User: The target is endoribonuclease YbeY from Rhodospirillales.

Target sequence: MSINLEIRHKNWINLVGDPKGLCLCAARAALKSVGVSGQNIEIGVILADNKFVQILNQKWRGKDFPTNVLAFPNQERHDDLSRLNLLGDIVIAAGVVKQEAKDQKKTISDHVAHMIVHGTLHLLGYDHISEKSAVEMELLEINALSGINIANPYFSN

Starting binder: LKILSKKQKKRMKKAAKELKKILKVYEKASEEEAEKLLEELGEKLKKIGTSPIVAAAAVEEVVEELGADEDELYDIMSKALAKDQKVYTF

Folding the sequences together gives this model.
Amino acid sequence: MSINLEIRHKNWINLVGDPKGLCLCAARAALKSVGVSGQNIEIGVILADNKFVQILNQKWRGKDFPTNVLAFPNQERHDDLSRLNLLGDIVIAAGVVKQEAKDQKKTISDHVAHMIVHGTLHLLGYDHISEKSAVEMELLEINALSGINIANPYFSN
Amino acid sequence: LKILSKKQKKRMKKAAKELKKILKVYEKASEEEAEKLLEELGEKLKKIGTSPIVAAAAVEEVVEELGADEDELYDIMSKALAKDQKVYTF
């Protein structure tokens, strides 16, 4: 498995000590939770500021505010000349994630890992539109994060 | 967006080239012609592997090169991609 990491906002270096290692570790955990081999899988990750995410959120979801994470699945296996599977792109807003981690009393690294797991599951075709799909997706997230020593993010105590 | 990977930068340049080709023709097109042009652009963007990130970078490239209206270019790109592009948040 490979991660094409782009750091668009320099503050990410101060927020997370090893951004590439964290993203790779979390994405691998998501693949493992669904029983998918990481062989020949590629994911794009952009660690951005709030403004960049706000622009994308407005253009693609019609929402003129930043969100924590955006996941853009690659709809087609258009690379017929390659064995490499490009799952899509994940974009994370630094300011939103930092504030949420503070509000939820978790480390920024743990919260970012959760956002990468969540985004990776979306790139694999999971959603949370129905109650059944939401429960299934949350259980996969919990299992993935447990595998990398991160507490259940849905625990309210 | 100039901090793209080598693969994303290649795709961005190809997408920007296609966007530039369609601009002049699109502005003069009837509603029916514009719809066909958007479908053709969308097919080319899919073959290139144009994600929303690559599309955003392609728009910025064309704005920088030609001084085109960024909102118009985003509208063209989003309409060309929107039929098949899913987006999710937390």
């Amino acid at each position: 498995m490979s991660i094409n990491l782009e750091i668009r906002h320099k503050n990410w270096i101060n927020l997370v000590g090893d951004p590439k290692g964290l993203c790779l570790c979390a994405a691998r955990a998501a693949l493992k939770s669904v029983g998918v081999s990481g062989q020949n899988i590629e994911i794009g990750v952009i660690l951005a500021d709030n403004k960049f995410v706000q622009i994308l959120n407005q253009k693609w979801r019609g929402k003129d505010f930043p969100t924590n994470v955006l996941a853009f699945p690659n709809q087609e296996r258009h690379d017929d000349l390659s064995r490499l599977n490009l799952l899509g792109d994940i974009v994370i807003a630094a300011g939103v994630v930092k504030q949420e981690a503070k509000d939820q009393k978790k480390t920024i690294s743990d919260h970012v890992a959760h956002m990468i797991v969540h985004g990776t599951l979306h790139l694999l075709g999971y959603d949370h539109i129905s109650e059944k799909s939401a429960v299934e997706m949350e259980l996969l997230e919990i299992n993935a994060l447990s595998g990398i020593n991160i507490a259940n993010p849905y625990f309210s105590n | 967006l100039k901090i793209l990977s080598k693969k994303q930068k290649k795709r961005m340049k190809k997408a920007a080239k296609e966007l530039k080709k369609i601009l002049k023709v699109y502005e003069k097109a009837s509603e029916e012609e514009a719809e066909k042009l958007l479908e053709e652009l969308g097919e080319k963007l899919k073959k290139i592997g144009t994600s929303p990130i690559v599309a955003a970078a392609a728009v910025e490239e064309v704005v920088e090169e030609l001084g085109a209206d960024e909102d118009e270019l985003y509208d063209i790109m989003s309409k060309a991609l929107a039929k098949d592009q899913k987006v999710y948040t937390f």

All structures and outcomes here are computed, not measured, with each replacement judged by how a prediction model rates the interface.

What does the first round give, with I to Q at position 3 and T to S at position 89?

Expert: The pair ranks worse, with no reliable pose. Binder I3 only grazes the target, whereas T89 lies against target R61 and hydrogen-bonds to T67, V69, H118 and H128. Serine lacks a methyl that may steady this arrangement, but neither replacement is isolated.

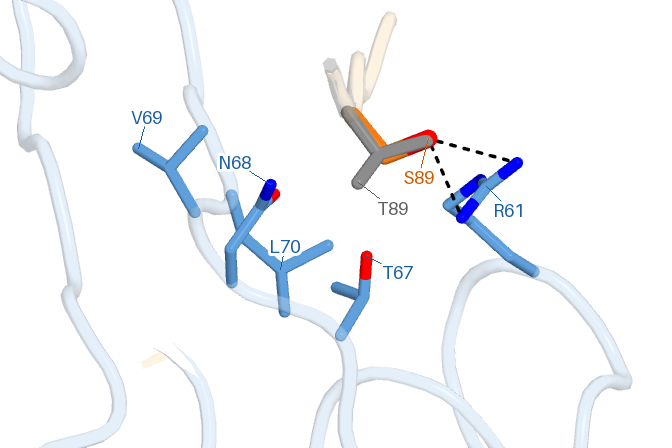
T to S at position 89 near target R61, T67 and V69, with the old side chain gray, the new orange and target residues blue. These views use one predicted model apiece and draw its polar contacts as dashes; the description keeps to bonds found in a majority of the models.

User: And Y to R at position 88?

Expert: It is inferior by the score, and its placement is uncertain. Binder Y88 pairs its backbone with target A71 and rests against P73 and H122, surfaces that probably suit a ring better than a flexible cation.

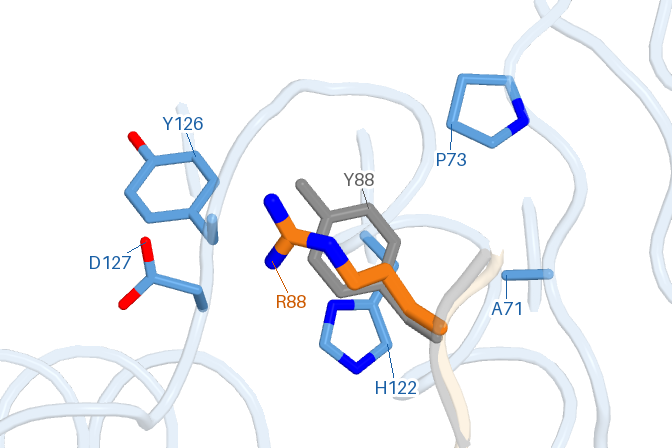
Y to R at position 88, near target A71, P73 and H122.

User: What about V to W at position 87?

Expert: This is predicted to be deleterious. Binder V87 nestles among target W60, R61 and F72. Tryptophan yields no dependable pose, perhaps because it is too bulky there.

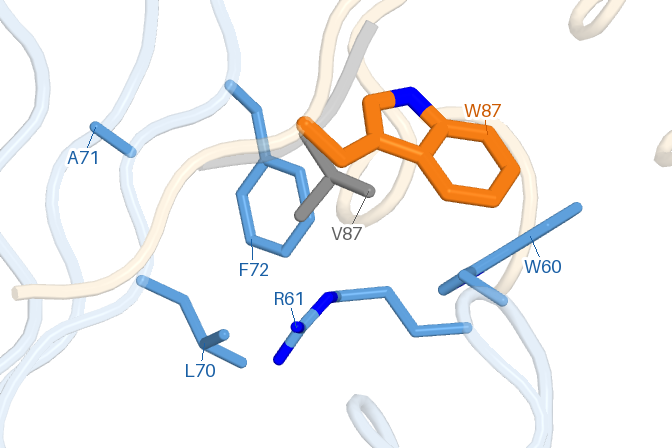
V to W at position 87, near target W60, R61 and F72.

User: F to P at position 90?

Expert: It ranks far worse, without a settled pose. The binder's terminal F90 sits against target N68, H114, M115, H118 and Y154. Proline likely cannot fill that pocket, and it also constrains the backbone.

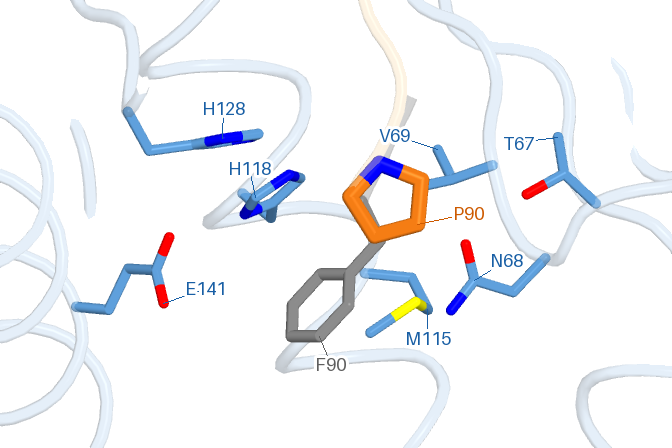
F to P at position 90, near target N68, M115 and H118.

User: And F to K at position 90?

Expert: Lysine is inferior too, and cannot be placed reliably. It has length, but a charged chain is probably a poor substitute for a flat ring among the target's methionine and aromatic side chains.

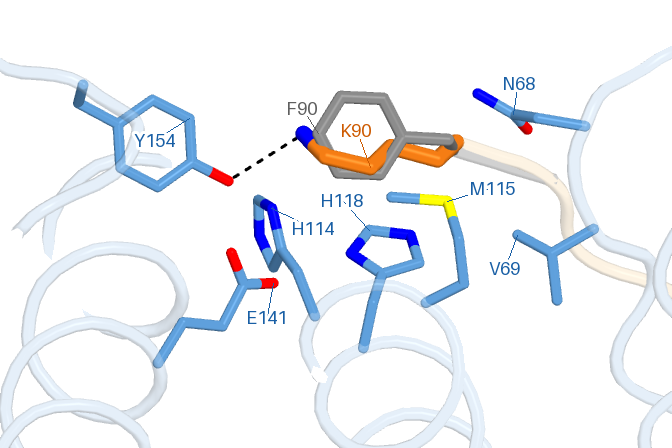
F to K at position 90, near target H114, M115 and Y154.

User: How about Q to K at position 85 with T to S at position 89?

Expert: The combination ranks worse, leaving the pose unresolved. Binder Q85 touches target W60 and hydrogen-bonds to the P73 backbone. Serine at 89 recurs from the first round, which casts suspicion on it without separating it from the lysine.

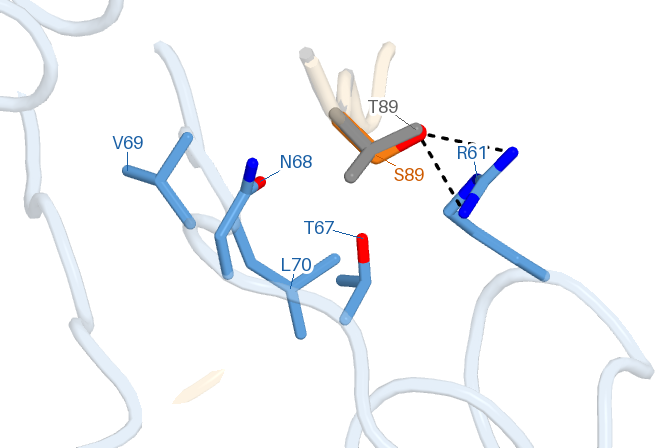
T to S at position 89, near target R61, T67 and V69.

User: Y to Q at position 74 with V to W at position 87?

Expert: The prediction is deleterious, with no trustworthy pose. Binder Y74 leans on target K59, but tryptophan at 87 already ranks worse alone, so this says little about the glutamine.

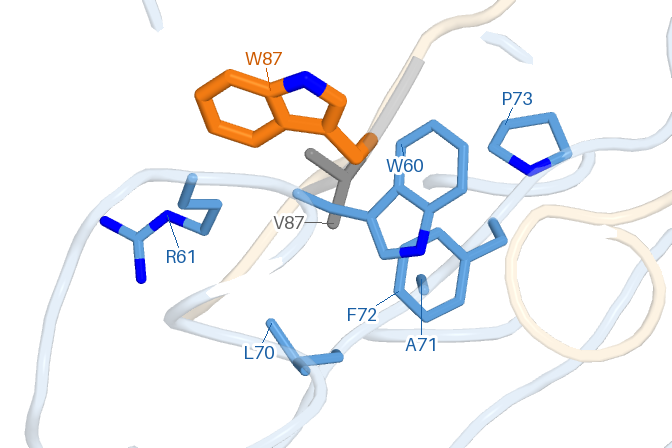
V to W at position 87, near target W60, R61 and F72.

User: R to K at position 11?

Expert: This ranks far better and becomes the incumbent. Binder R11 merely brushes target L86, K11 makes no lasting contact, and binder S5 leaves target N4. These contacts do not explain the gain.

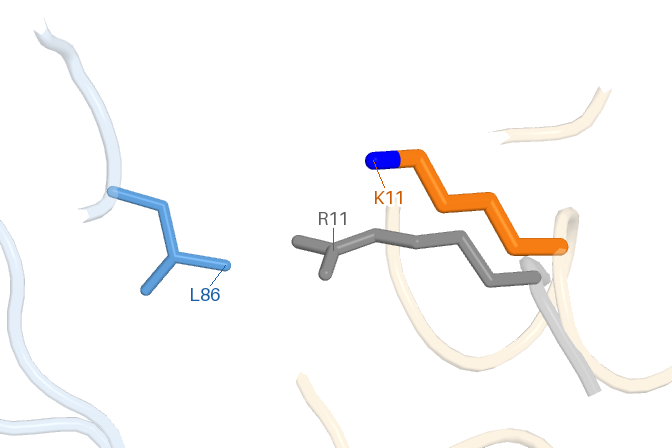
R to K at position 11, near target L86.

User: Next, Y to E at position 74 and S to Q at position 78?

Expert: Together they are far inferior to the incumbent. Binder Y74 covers target I55 and K59, while E74 hardly reaches K59. Binder Q78 stays on target W60 and adds a hydrogen bond to the K59 backbone. However, salt bridges vanish from binder D71 and D75 to target K59, and from binder E60 to target R8, plausibly outweighing that bond.

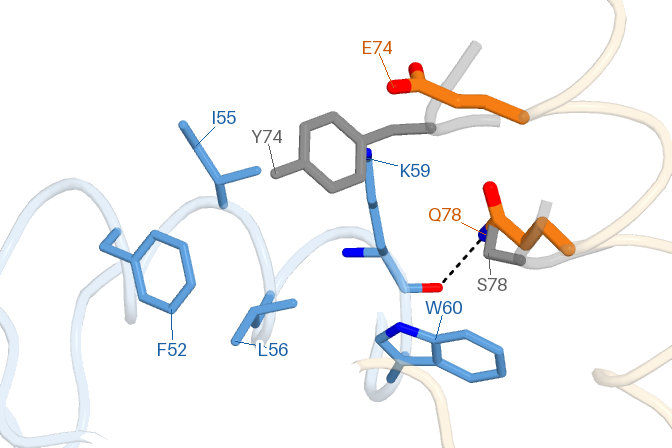
Y to E at position 74 and S to Q at position 78, near target I55, K59 and W60.

User: L to Y at position 81 with D to A at position 84?

Expert: The variant ranks far worse and has no clear pose. Binder L81 lies on target W60, and the D84 backbone hydrogen-bonds to target Q75. Tyrosine may crowd W60, though the alanine could also be responsible.

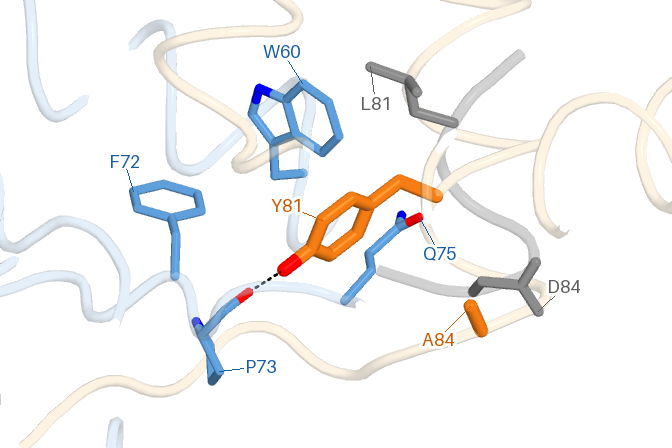
L to Y at position 81 and D to A at position 84, near target W60 and Q75.

User: I to N at position 3 and D to Q at position 71?

Expert: These are predicted to be strongly deleterious, and the pose is uncertain. In the incumbent, binder I3 touches and backbone-bonds to target E6, while D71 forms a salt bridge with target K59. Glutamine removes that charge, one possible cause.

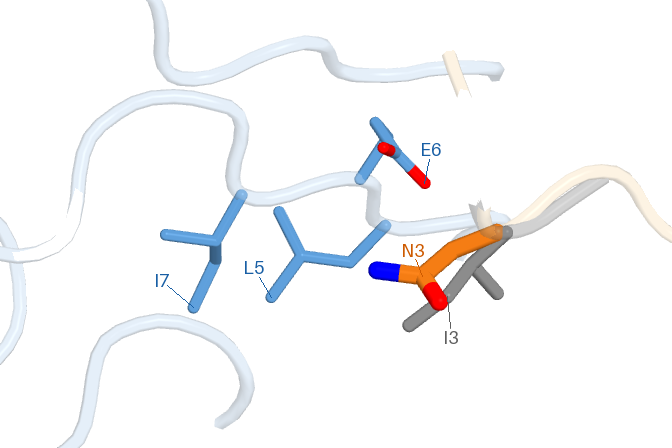
I to N at position 3, laid onto the earlier design's pose near target L5, E6 and I7.

User: What of E to S at position 60 and Y to F at position 74?

Expert: By the score, this is far inferior. Binder S60 cannot keep the salt bridge to target R8. Binder F74 contacts target K59 and W60 instead of I55 and K59, and the bridge from binder D75 to K59 disappears. A new one from binder K46 to target E76 apparently does not compensate.

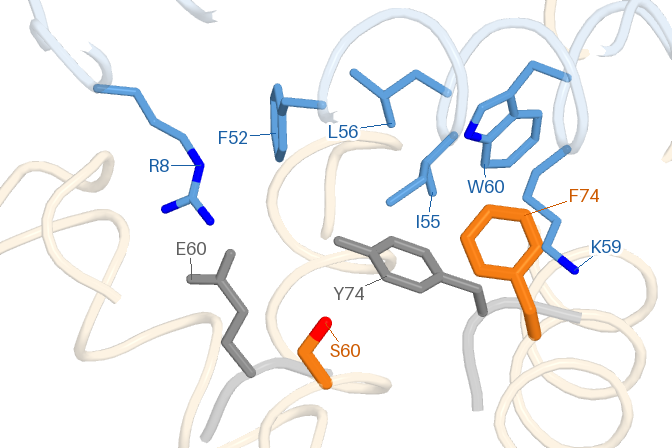
E to S at position 60 and Y to F at position 74, near target R8, I55 and K59.

User: Q to M at position 85?

Expert: Methionine ranks worse. It keeps contact with target W60 and reaches Q75, but loses glutamine's hydrogen bond to the P73 backbone. That bond seems to matter more than the contacts gained elsewhere, including a salt bridge from binder K11 to target E76.

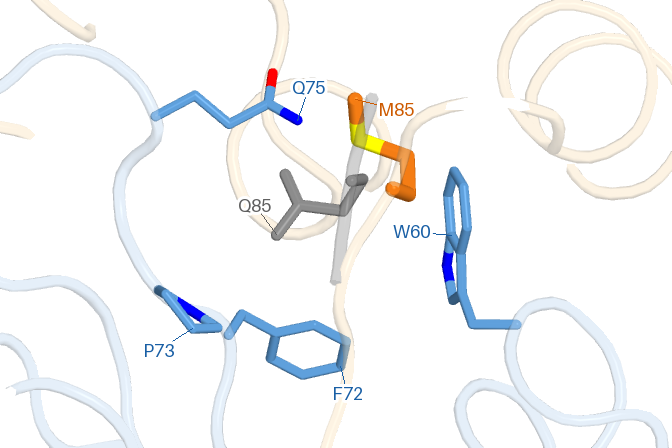
Q to M at position 85, near target W60, P73 and Q75.

User: K to Y at position 2 with L to G at position 73?

Expert: The pair is superior by the score and is carried forward. Binder K2 has a backbone hydrogen bond to target E6, whereas Y2 rests against E6 as binder I3 moves off it. Binder position 73 makes no stable target contact either way. The ring may help, but an indirect effect of glycine remains possible.

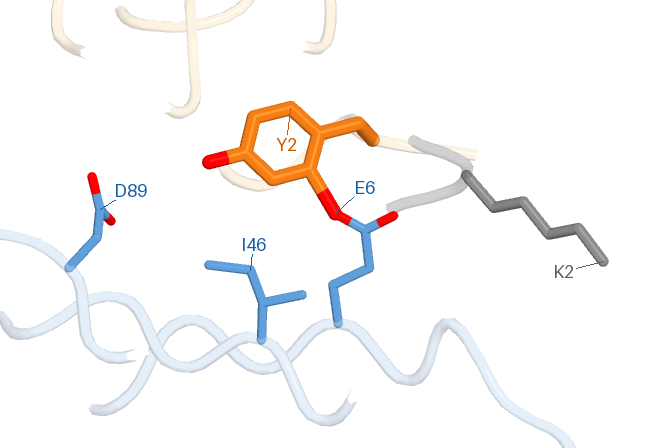
K to Y at position 2, near target E6, I46 and D89.

User: Y to W at position 88 and F to Y at position 90?

Expert: The predicted effect is neutral, so the incumbent stays. Binder W88 retains tyrosine's contacts and extends to target D127 and I129. Binder Y90 keeps the pocket and hydrogen-bonds to target Y154, but leaves N68, while binder T89 loses a backbone bond to target H122. Both sites appear to tolerate other aromatics, at least together.

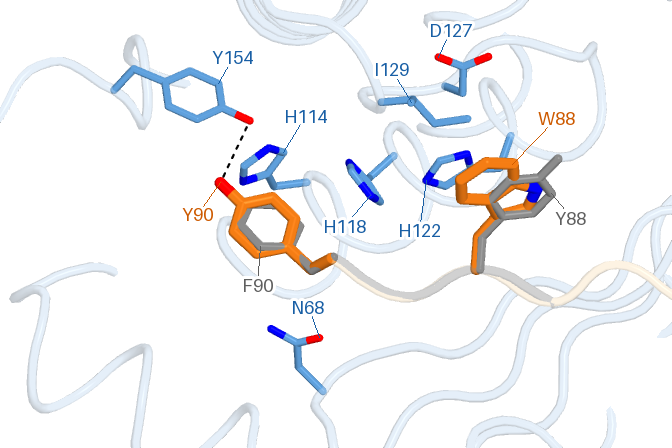
Y to W at position 88 and F to Y at position 90, near target H118, H122, D127 and Y154.

User: L to V at position 81 with V to Y at position 87?

Expert: That ranks far worse. The shorter binder V81 scarcely reaches target W60, and binder Q85 loses contact with it too, although A55 gains some. Binder Y87 keeps valine's partners, target W60, R61 and F72. A disturbed fit around W60 is plausible, from either replacement.

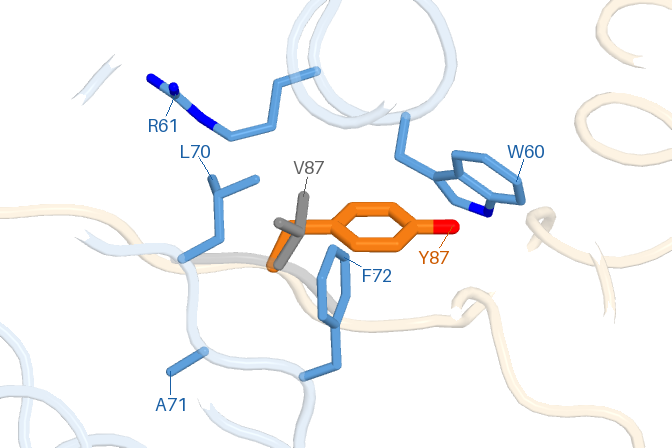
V to Y at position 87, near target W60, R61 and F72.

User: I to H at position 3 and Q to R at position 8?

Expert: This pair is predicted to be beneficial and gives a new incumbent. Binder Q8 by now only skims target N4, but arginine forms a salt bridge with target D89. Binder position 3 goes from no persistent contact to glancing off target E6 and I7. The charge pair is the likelier contributor, though it is not tested alone.

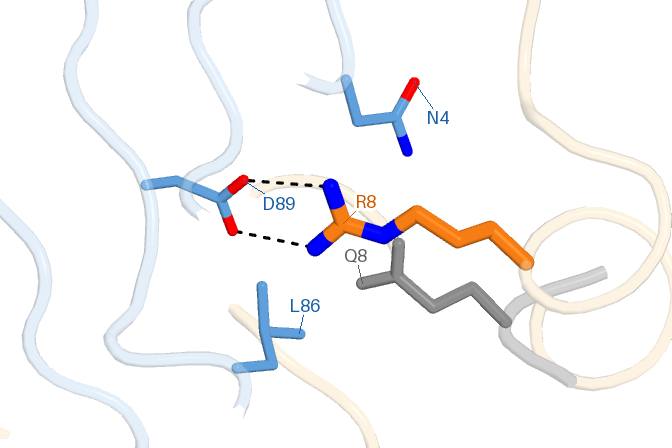
Q to R at position 8, near target N4, L86 and D89.

User: Y to V at position 88 with F to S at position 90?

Expert: The result is far inferior. Binder V88 keeps the backbone pairing with target A71 and contact with H122, but loses P73. Binder S90 only hydrogen-bonds to target N68, vacating the pocket. Losing the rings' broad surfaces probably explains the drop.

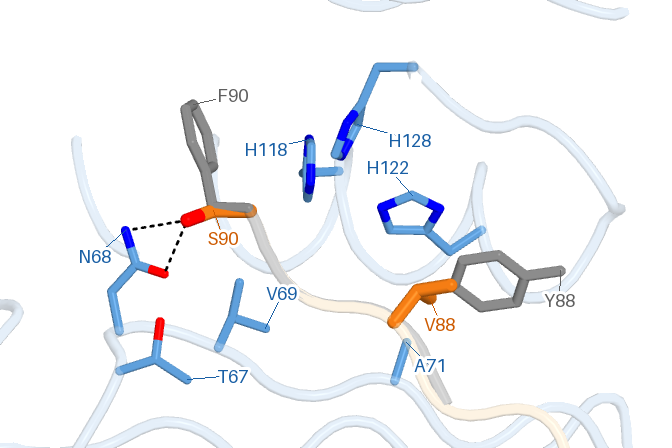
Y to V at position 88 and F to S at position 90, near target N68, A71, H118 and H122.

User: Which design ranks best overall, and what does this target want?

Expert: The best is this sequence: LYHLSKKRKKKMKKAAKELKKILKVYEKASEEEAEKLLEELGEKLKKIGTSPIVAAAAVEEVVEELGADEDEGYDIMSKALAKDQKVYTF

It carries Y2, H3, R8, K11 and G73, ranks far better than the start, and has a confidently predicted interface.

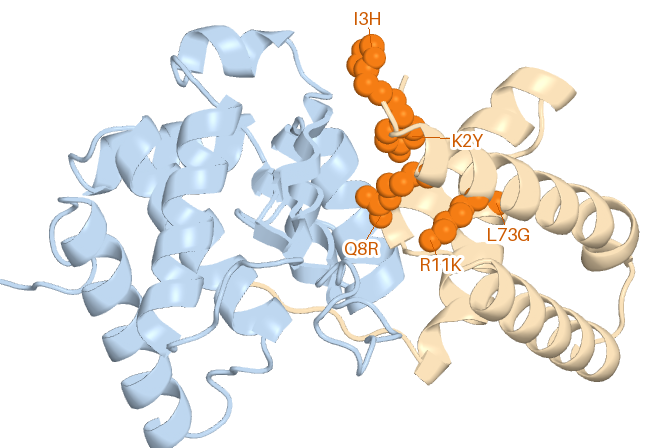
The final complex, with the target pale blue, the binder pale orange and side chains differing from the start as orange spheres.

The predictions favor an intact binder tail: Q85 bonding to the target's P73 backbone, compact V87 between target W60 and F72, T89 with its hydrogen bonds, and aromatics at 88 and 90 against target H122 and the M115 pocket. Binder P52, I53 and L81 supply nonpolar contacts around target W60, F72 and I46, while Y74 covers target I55 and K59.

They also favor complementary charges: binder R8 facing target D89, binder E60 facing target R8, and binder D71 and D75 facing target K59. Binder Y2 lies along target E6 and R8, and lysine is preferred to arginine at binder position 11 for unclear reasons.

On the binder, the predictions argue against bulk at 87, methionine at 85 and non-aromatic residues at 88 or 90. On evidence from paired replacements only, they also discourage serine at 89, resizing L81, replacing Y74 and neutralizing E60 or D71.